# Mutating a nanobody against a polyketide cyclase

The starting design is a nanobody modelled against a polyketide cyclase from the Terrabacteria group, with its CDR3 loop reaching into a largely hydrophobic pocket. All structures and binding effects described here are computed, not measured.

Target sequence: MQLANVHERTFHATPDQIGALLADLDAIWPAHITPAPRPQGGLLDAPPMLWQEFVRPGAARAFRVVAPPGIRGEHWFEVWRVEGGAVLRHTIAGEASGEYETIWRERIEPVHDRVLEALFDNLGSLLELH

Starting nanobody: QVQLVESGGGLVQPGGSLRLSCAASGFTSDSYIIAWFRQAPGKEREGVSWLITLTGITTYVDSVKDRFTISRHNANNTVYLQMNMLKPEDTAIYYCAAVDLDLIFFAGEEGFYWGQGTQVTVSS

Backbone model:
Amino acid sequence: MQLANVHERTFHATPDQIGALLADLDAIWPAHITPAPRPQGGLLDAPPMLWQEFVRPGAARAFRVVAPPGIRGEHWFEVWRVEGGAVLRHTIAGEASGEYETIWRERIEPVHDRVLEALFDNLGSLLELH
Amino acid sequence: QVQLVESGGGLVQPGGSLRLSCAASGFTSDSYIIAWFRQAPGKEREGVSWLITLTGITTYVDSVKDRFTISRHNANNTVYLQMNMLKPEDTAIYYCAAVDLDLIFFAGEEGFYWGQGTQVTVSS
Repeated sequence: MQLANVHERTFHATPDQIGALLADLDAIWPAHITPAPRPQGGLLDAPPMLWQEFVRPGAARAFRVVAPPGIRGEHWFEVWRVEGGAVLRHTIAGEASGEYETIWRERIEPVHDRVLEALFDNLGSLLELH
Repeated sequence: QVQLVESGGGLVQPGGSLRLSCAASGFTSDSYIIAWFRQAPGKEREGVSWLITLTGITTYVDSVKDRFTISRHNANNTVYLQMNMLKPEDTAIYYCAAVDLDLIFFAGEEGFYWGQGTQVTVSS
């Protein structure tokens, strides 16, 4: 199963202003929908095991998901100027197989859609303060 | 806070069996992936097996498929790794880990919870 998920929103802001907020996803995290419990590093610093950030040409930020077996992909933010503002897009492109096809449709994608749209709402609110 | 404690490691002969335990506490939901990772001497840490707490769905890497079984005992919130037909190449420190399933496309390395590990040695 090919994974494809795209969310896009226009903001009355510059690409640089949006990019600055994307640099710290914790600052725009929608804690009212889901807490983001992030354990601090300890004696066993975790290497990137599910995903890692990488450089994707044309992307503001890009991430790769490689585990568990049966679901993998890339997801990235793009920001570009338009008349009167800028567009922010988030894309997931990947692959799910076996039981992960059902998990994607019934659990991962619906939650992702809610969390991502709420993250865009928080980003928009912060842009209005400036 | 989420805490994970591994136990059950030891020395075993090739062809033998061990059962690892991961005692988990501090979870606020059933939306986690619980995983076993291993790190052999001089090698990078690698995933071995995954369990989705909500559905009970399990996944394995090919090298351990049909030899290892991940399971969960709901009454005491413990995840097990039953390891059968052990080989010398299974020698490693085994770690239990957890990540939020719903955030797999947002979770970074800091979104994982890790145990301290348990040593498994397979030799004559």

Numbering runs sequentially along each chain rather than following an antibody scheme. The nanobody's Phe105 sits among target residues including Val65, Ile71, Ile92 and Trp104, and its backbone hydrogen-bonds to target His75. Nanobody Asp102 and Glu110 form salt bridges with target Arg107 and Arg38, respectively. CDR2 lies against the target's Ala67–Pro69 loop and a helix, while the framework covers target Met49.

Every mutation is made in the nanobody, and each mutant is compared with the template, the best design so far.

1. Val99→Met, in CDR3, leaves predicted affinity about the same. Valine only grazes target Leu50, whereas the longer methionine rests on both Leu50 and Trp51. There is evidently room for it, but the added contact brings no clear benefit, and valine stays.

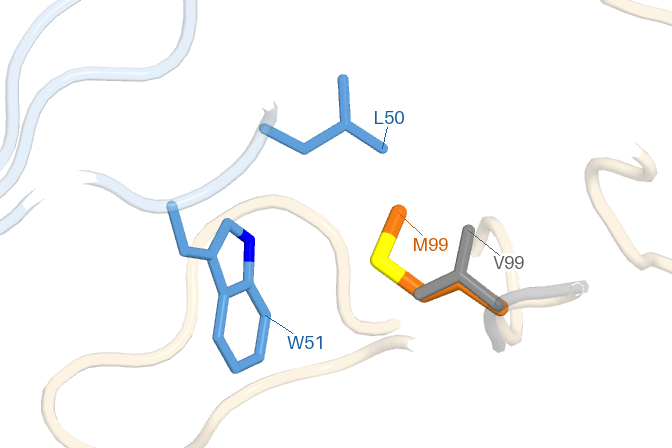
Val99→Met beside target Leu50 and Trp51, with the old side chain gray, the new one orange and target residues blue. Dashes in these pictures mark polar contacts in a single prediction; only those that persist from model to model count as bonds in the text.

2. Leu103→Phe, Phe105→Tyr and Glu110→Leu, all in CDR3, together decrease predicted affinity. The mutant cannot be placed reliably. In the template, Leu103 touches target Trp29, Phe105 occupies the pocket and Glu110 pairs with target Arg38. Extra bulk, a buried hydroxyl or the missing charge could each contribute.

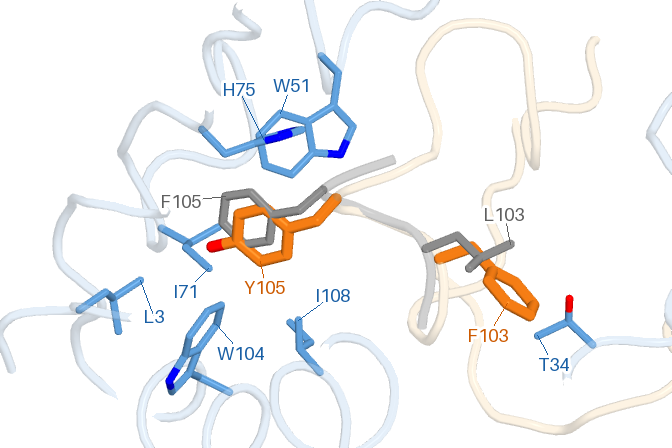
Phe105→Tyr and Leu103→Phe, with target residues including Ile71, His75 and Trp104.

3. The CDR3 combination Val99→Ile, Phe106→Asn and Tyr113→Leu underperforms in silico. Its pose is uncertain. Polar asparagine seems a poor substitute for a ring lying against target Trp29, Val115 and Leu116. However, the tyrosine that contacts target Pro39 and the valine near target Leu50 are also replaced, so the cause is unresolved.

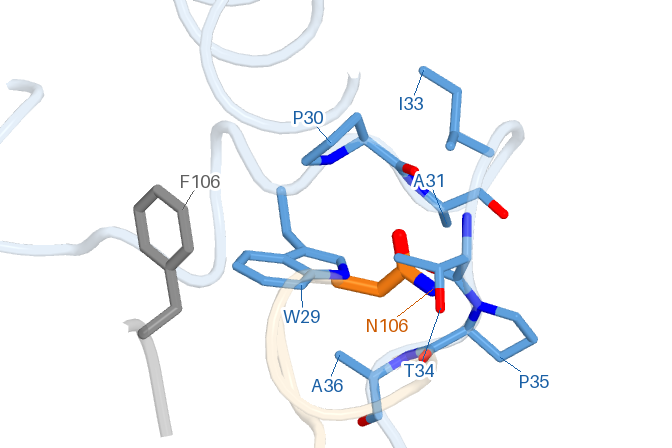
Phe106→Asn overlaid on the template's pose, near target Trp29, Pro30 and Thr34.

4. Ile52→Phe in CDR2, with Val99→Trp and Phe112→Val in CDR3, gives a large predicted loss. No dependable pose emerges. The first two mutations put big rings where smaller side chains meet target Tyr100 and Leu50, and the third removes a ring from target Met49 and Leu50. Crowding is a plausible but unproven explanation.

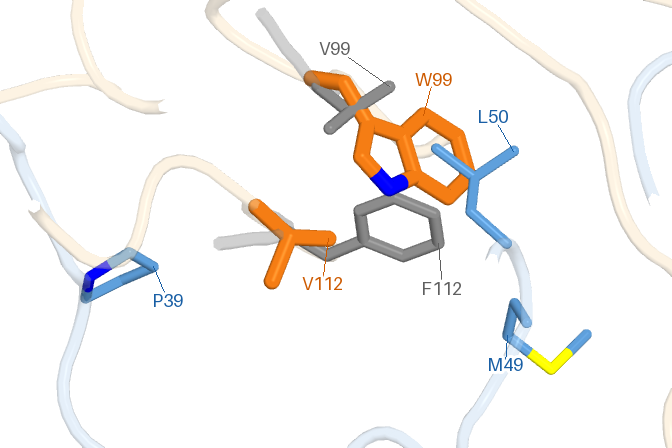
Phe112→Val and Val99→Trp overlaid on the template's pose, with target Pro39, Met49 and Leu50.

5. Phe105→His alone is predicted to impair binding severely. The model no longer settles on a pose. Histidine keeps a flat ring, but its nitrogens need hydrogen-bond partners that target Val65, Ile71, Ile92 and Ile108 cannot offer through their side chains. The pocket therefore appears to require nonpolar character.

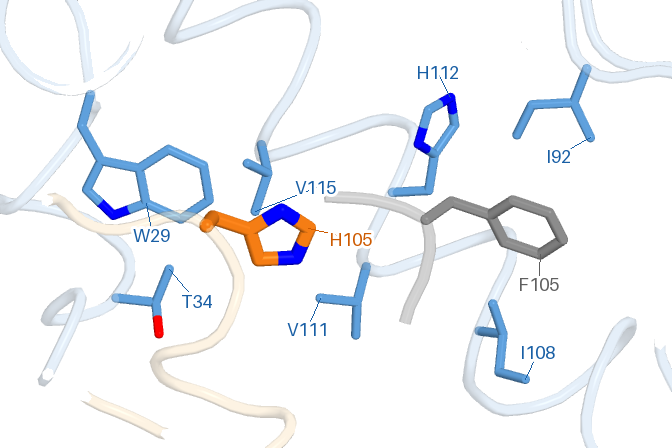
Phe105→His overlaid on the template's pose, with target residues including Ile92, Ile108 and His112.

6. Phe105→Leu, Glu110→Ser and Phe112→Lys together are about neutral in silico. Leu105 keeps the backbone hydrogen bond to target His75 and touches target Ile92 and His112. Ser110 gives up the salt bridge, and Lys112 only skims the target. The pose shifts, bringing nanobody Ala35 and Val99 onto target Met49, which may compensate. In this setting, position 105 can be hydrophobic without being aromatic. The template is unchanged.

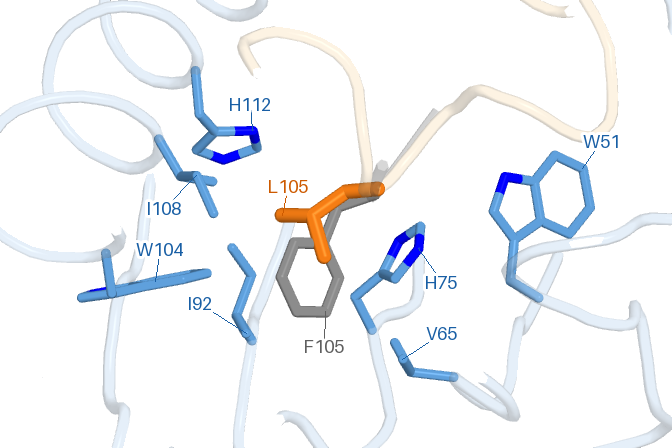
Phe105→Leu among target residues including His75, Ile92 and His112.

7. Phe112→Tyr makes little difference to predicted binding. The ring stays on target Met49 but leaves Leu50, while nanobody Asp30 gains a salt bridge with target Arg107. The site seems to tolerate a hydroxyl without rewarding it, and phenylalanine is retained.

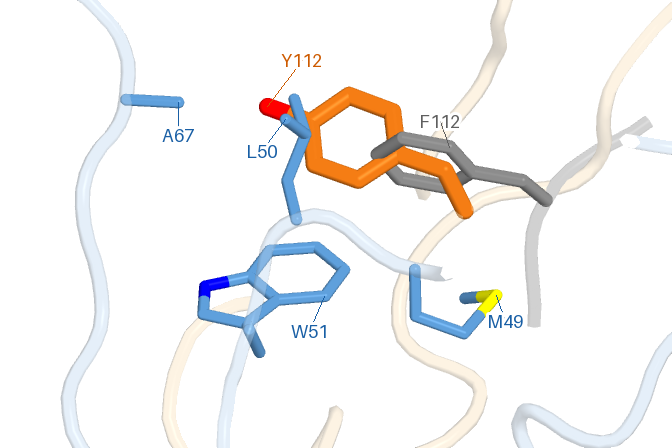
Phe112→Tyr near target Met49, Leu50 and Trp51.

8. Tyr32→Gln, in CDR1, is expected neither to help nor to hurt. Neither side chain makes lasting contact with the target, which probably explains the indifference. A new contact between nanobody Trp114 and target Pro47 brings no evident advantage, and the mutation is not kept.

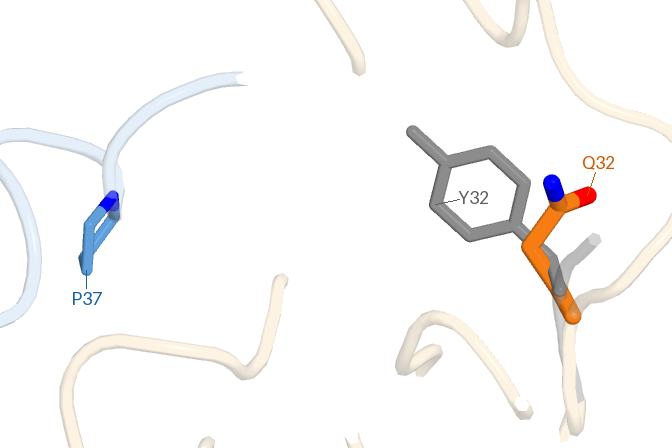
Tyr32→Gln with target Pro37.

9. Ile52→Val and Ile57→Tyr in CDR2, with Phe106→Leu in CDR3, increase predicted affinity greatly. Val52 keeps target Tyr100 and adds Ile103, while Tyr57 keeps target Glu99 and adds Tyr100. Leu106 holds target Trp29 and Val115 but releases His112 and Leu116. Nanobody Leu103 now also reaches target Val115, and Tyr113 leaves target Pro39. Smaller hydrophobic side chains may let both loops seat better, although no single mutation can be credited. This mutant becomes the template.

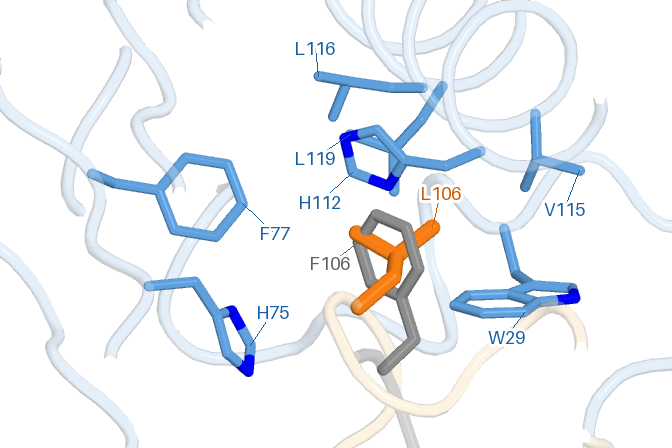
Phe106→Leu with target residues including Trp29, Val115 and Leu116.

10. Tyr57→Leu performs much like the new template in silico. Leucine covers the same target residues, Glu99 and Tyr100, although nanobody Val52 loses target Ile103 and nanobody Trp114 loses target Ala46. The aromatic ring thus seems dispensable here, but with nothing gained, Tyr57 remains.

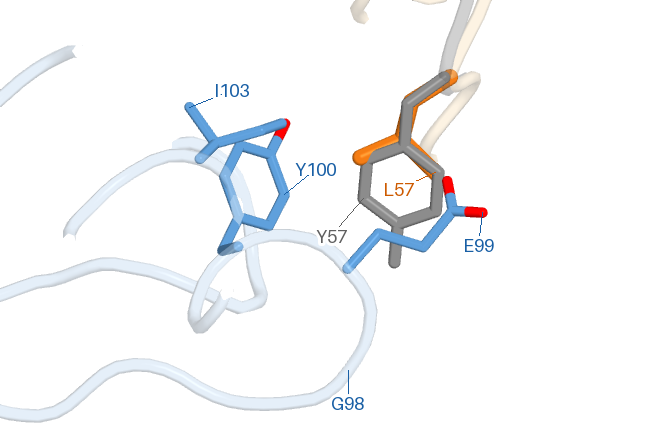
Tyr57→Leu beside target Glu99, Tyr100 and Ile103.

11. Leu101→Tyr, in CDR3, is expected to hurt binding. Leucine lies against target Ile103 and Ile108; tyrosine keeps Ile103 but trades Ile108 for Arg107. That arginine loses its hydrogen bond with nanobody Ser31 and its contact with nanobody Leu54. The larger, more polar side chain apparently sacrifices a hydrophobic fit and disturbs its neighbours.

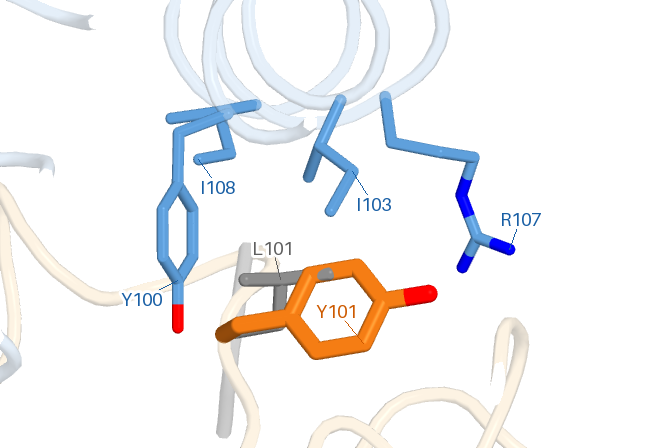
Leu101→Tyr with target Ile103, Arg107 and Ile108.

12. Ala107→Lys, Gly111→Glu and Phe112→Gly, all in CDR3, bring a steep predicted loss. The binding mode becomes uncertain. The template's alanine and glycine sit just within reach of target Pro37, so long, charged replacements may not fit. Glycine at 112 also removes the ring from target Leu50 and Trp51 and may loosen the loop. These effects cannot be separated.

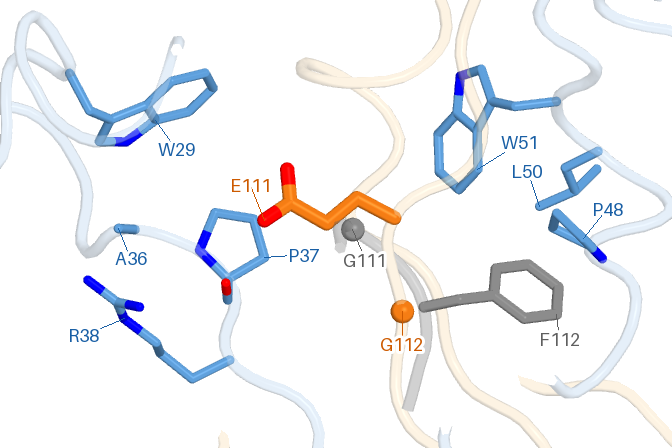
Phe112→Gly and Gly111→Glu overlaid on the template's pose, near target Pro37, Leu50 and Trp51.

13. With Val99→Lys, Leu106→Gly and Tyr113→Phe, predicted affinity decreases sharply. No convincing complex is obtained. Lysine brings a charge to where valine meets target Leu50 and Trp51, and glycine cannot cover target Trp29 and Val115. Phenylalanine lacks the hydroxyl that presumably makes Tyr113's hydrogen bond to the backbone of target Arg38. Any of these could matter.

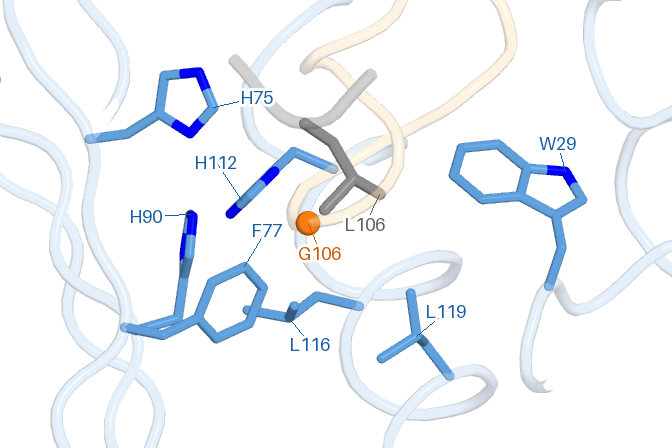
Leu106→Gly overlaid on the template's pose, with target residues including Trp29, Leu116 and Leu119.

14. Phe112→Lys, this time alone, has no clear predicted effect. The ring's contacts with target Leu50 and Trp51 give way to glancing ones with Pro39 and Leu43, and nanobody Trp114 moves from target Ala46 to Pro48. Position 112 appears permissive, which suggests that mutants 4 and 12 suffer from more than the loss of its ring. The template keeps phenylalanine.

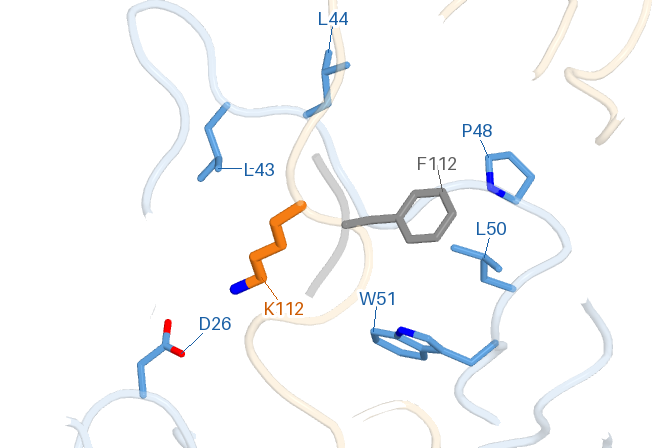
Phe112→Lys with target residues including Leu43, Leu50 and Trp51.

15. Leu101→Asn underperforms the template by a wide margin in silico. Its placement on the target is unreliable. Asparagine is close to leucine in size, but its polar amide is a poor partner for target Ile103 and Ile108. Taken with the tyrosine mutant, this points to a preference for a medium-sized aliphatic side chain.

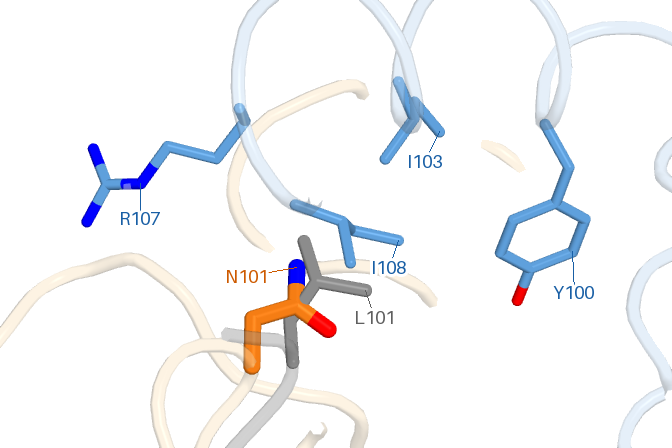
Leu101→Asn overlaid on the template's pose, near target Tyr100, Ile103 and Ile108.

16. Thr59→Met, in CDR2, is predicted to improve binding. Threonine touches target Pro69, yet methionine has no persistent contact. Elsewhere, nanobody Val2, Ile33 and Trp50 gain target Pro35, Leu50 and Met49, respectively. Val52 leaves target Tyr100 and Ile103, and Tyr57 leaves target Glu99. The benefit may be indirect, since the contacts do not explain it. This mutant becomes the template.

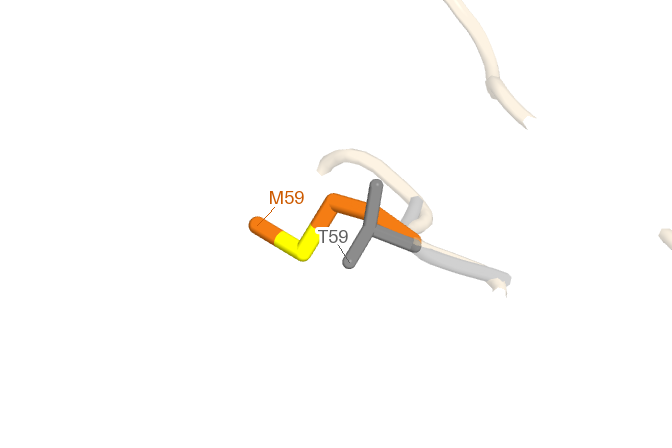
Thr59→Met with the earlier nanobody overlaid on the mutant's pose and no target residue near enough to draw.

Mutant 16 is the best design overall, carrying Ile52→Val, Ile57→Tyr, Thr59→Met and Phe106→Leu. It far outperforms the starting design in silico, although its modelled interface is only moderately certain.

Final nanobody: QVQLVESGGGLVQPGGSLRLSCAASGFTSDSYIIAWFRQAPGKEREGVSWLVTLTGYTMYVDSVKDRFTISRHNANNTVYLQMNMLKPEDTAIYYCAAVDLDLIFLAGEEGFYWGQGTQVTVSS

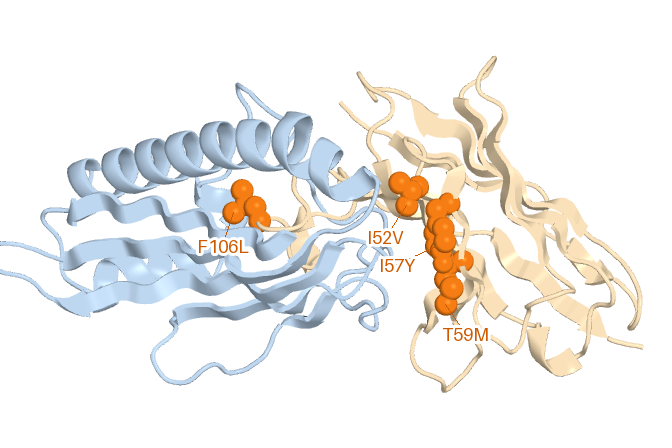
The final complex, with the target pale blue, the nanobody pale orange and side chains that differ from the start as orange spheres.

For this target, the predictions favor a hydrophobic CDR3 centred on nanobody position 105, with phenylalanine, or possibly leucine, in the pocket and a backbone hydrogen bond to target His75. They favor leucine at nanobody position 101, which ends up against target Pro68 and Tyr100. The best design also places Leu103 and Leu106 against target Trp29 and Val115, and keeps Asp102 paired with target Arg107, though none of these is tested alone.

In CDR2, the favored combination is Val52, tyrosine or leucine at 57, and Met59, with Trp50 lying along the target's Ala67–Pro69 loop. Nanobody positions 32 and 112 appear tolerant, and 99 accepts valine or methionine. The clearest substitutions to avoid are histidine at 105 and asparagine or tyrosine at 101. On the weaker evidence of combined mutants, the predictions also disfavor asparagine or glycine at 106 and charged side chains at 99, 107 and 111.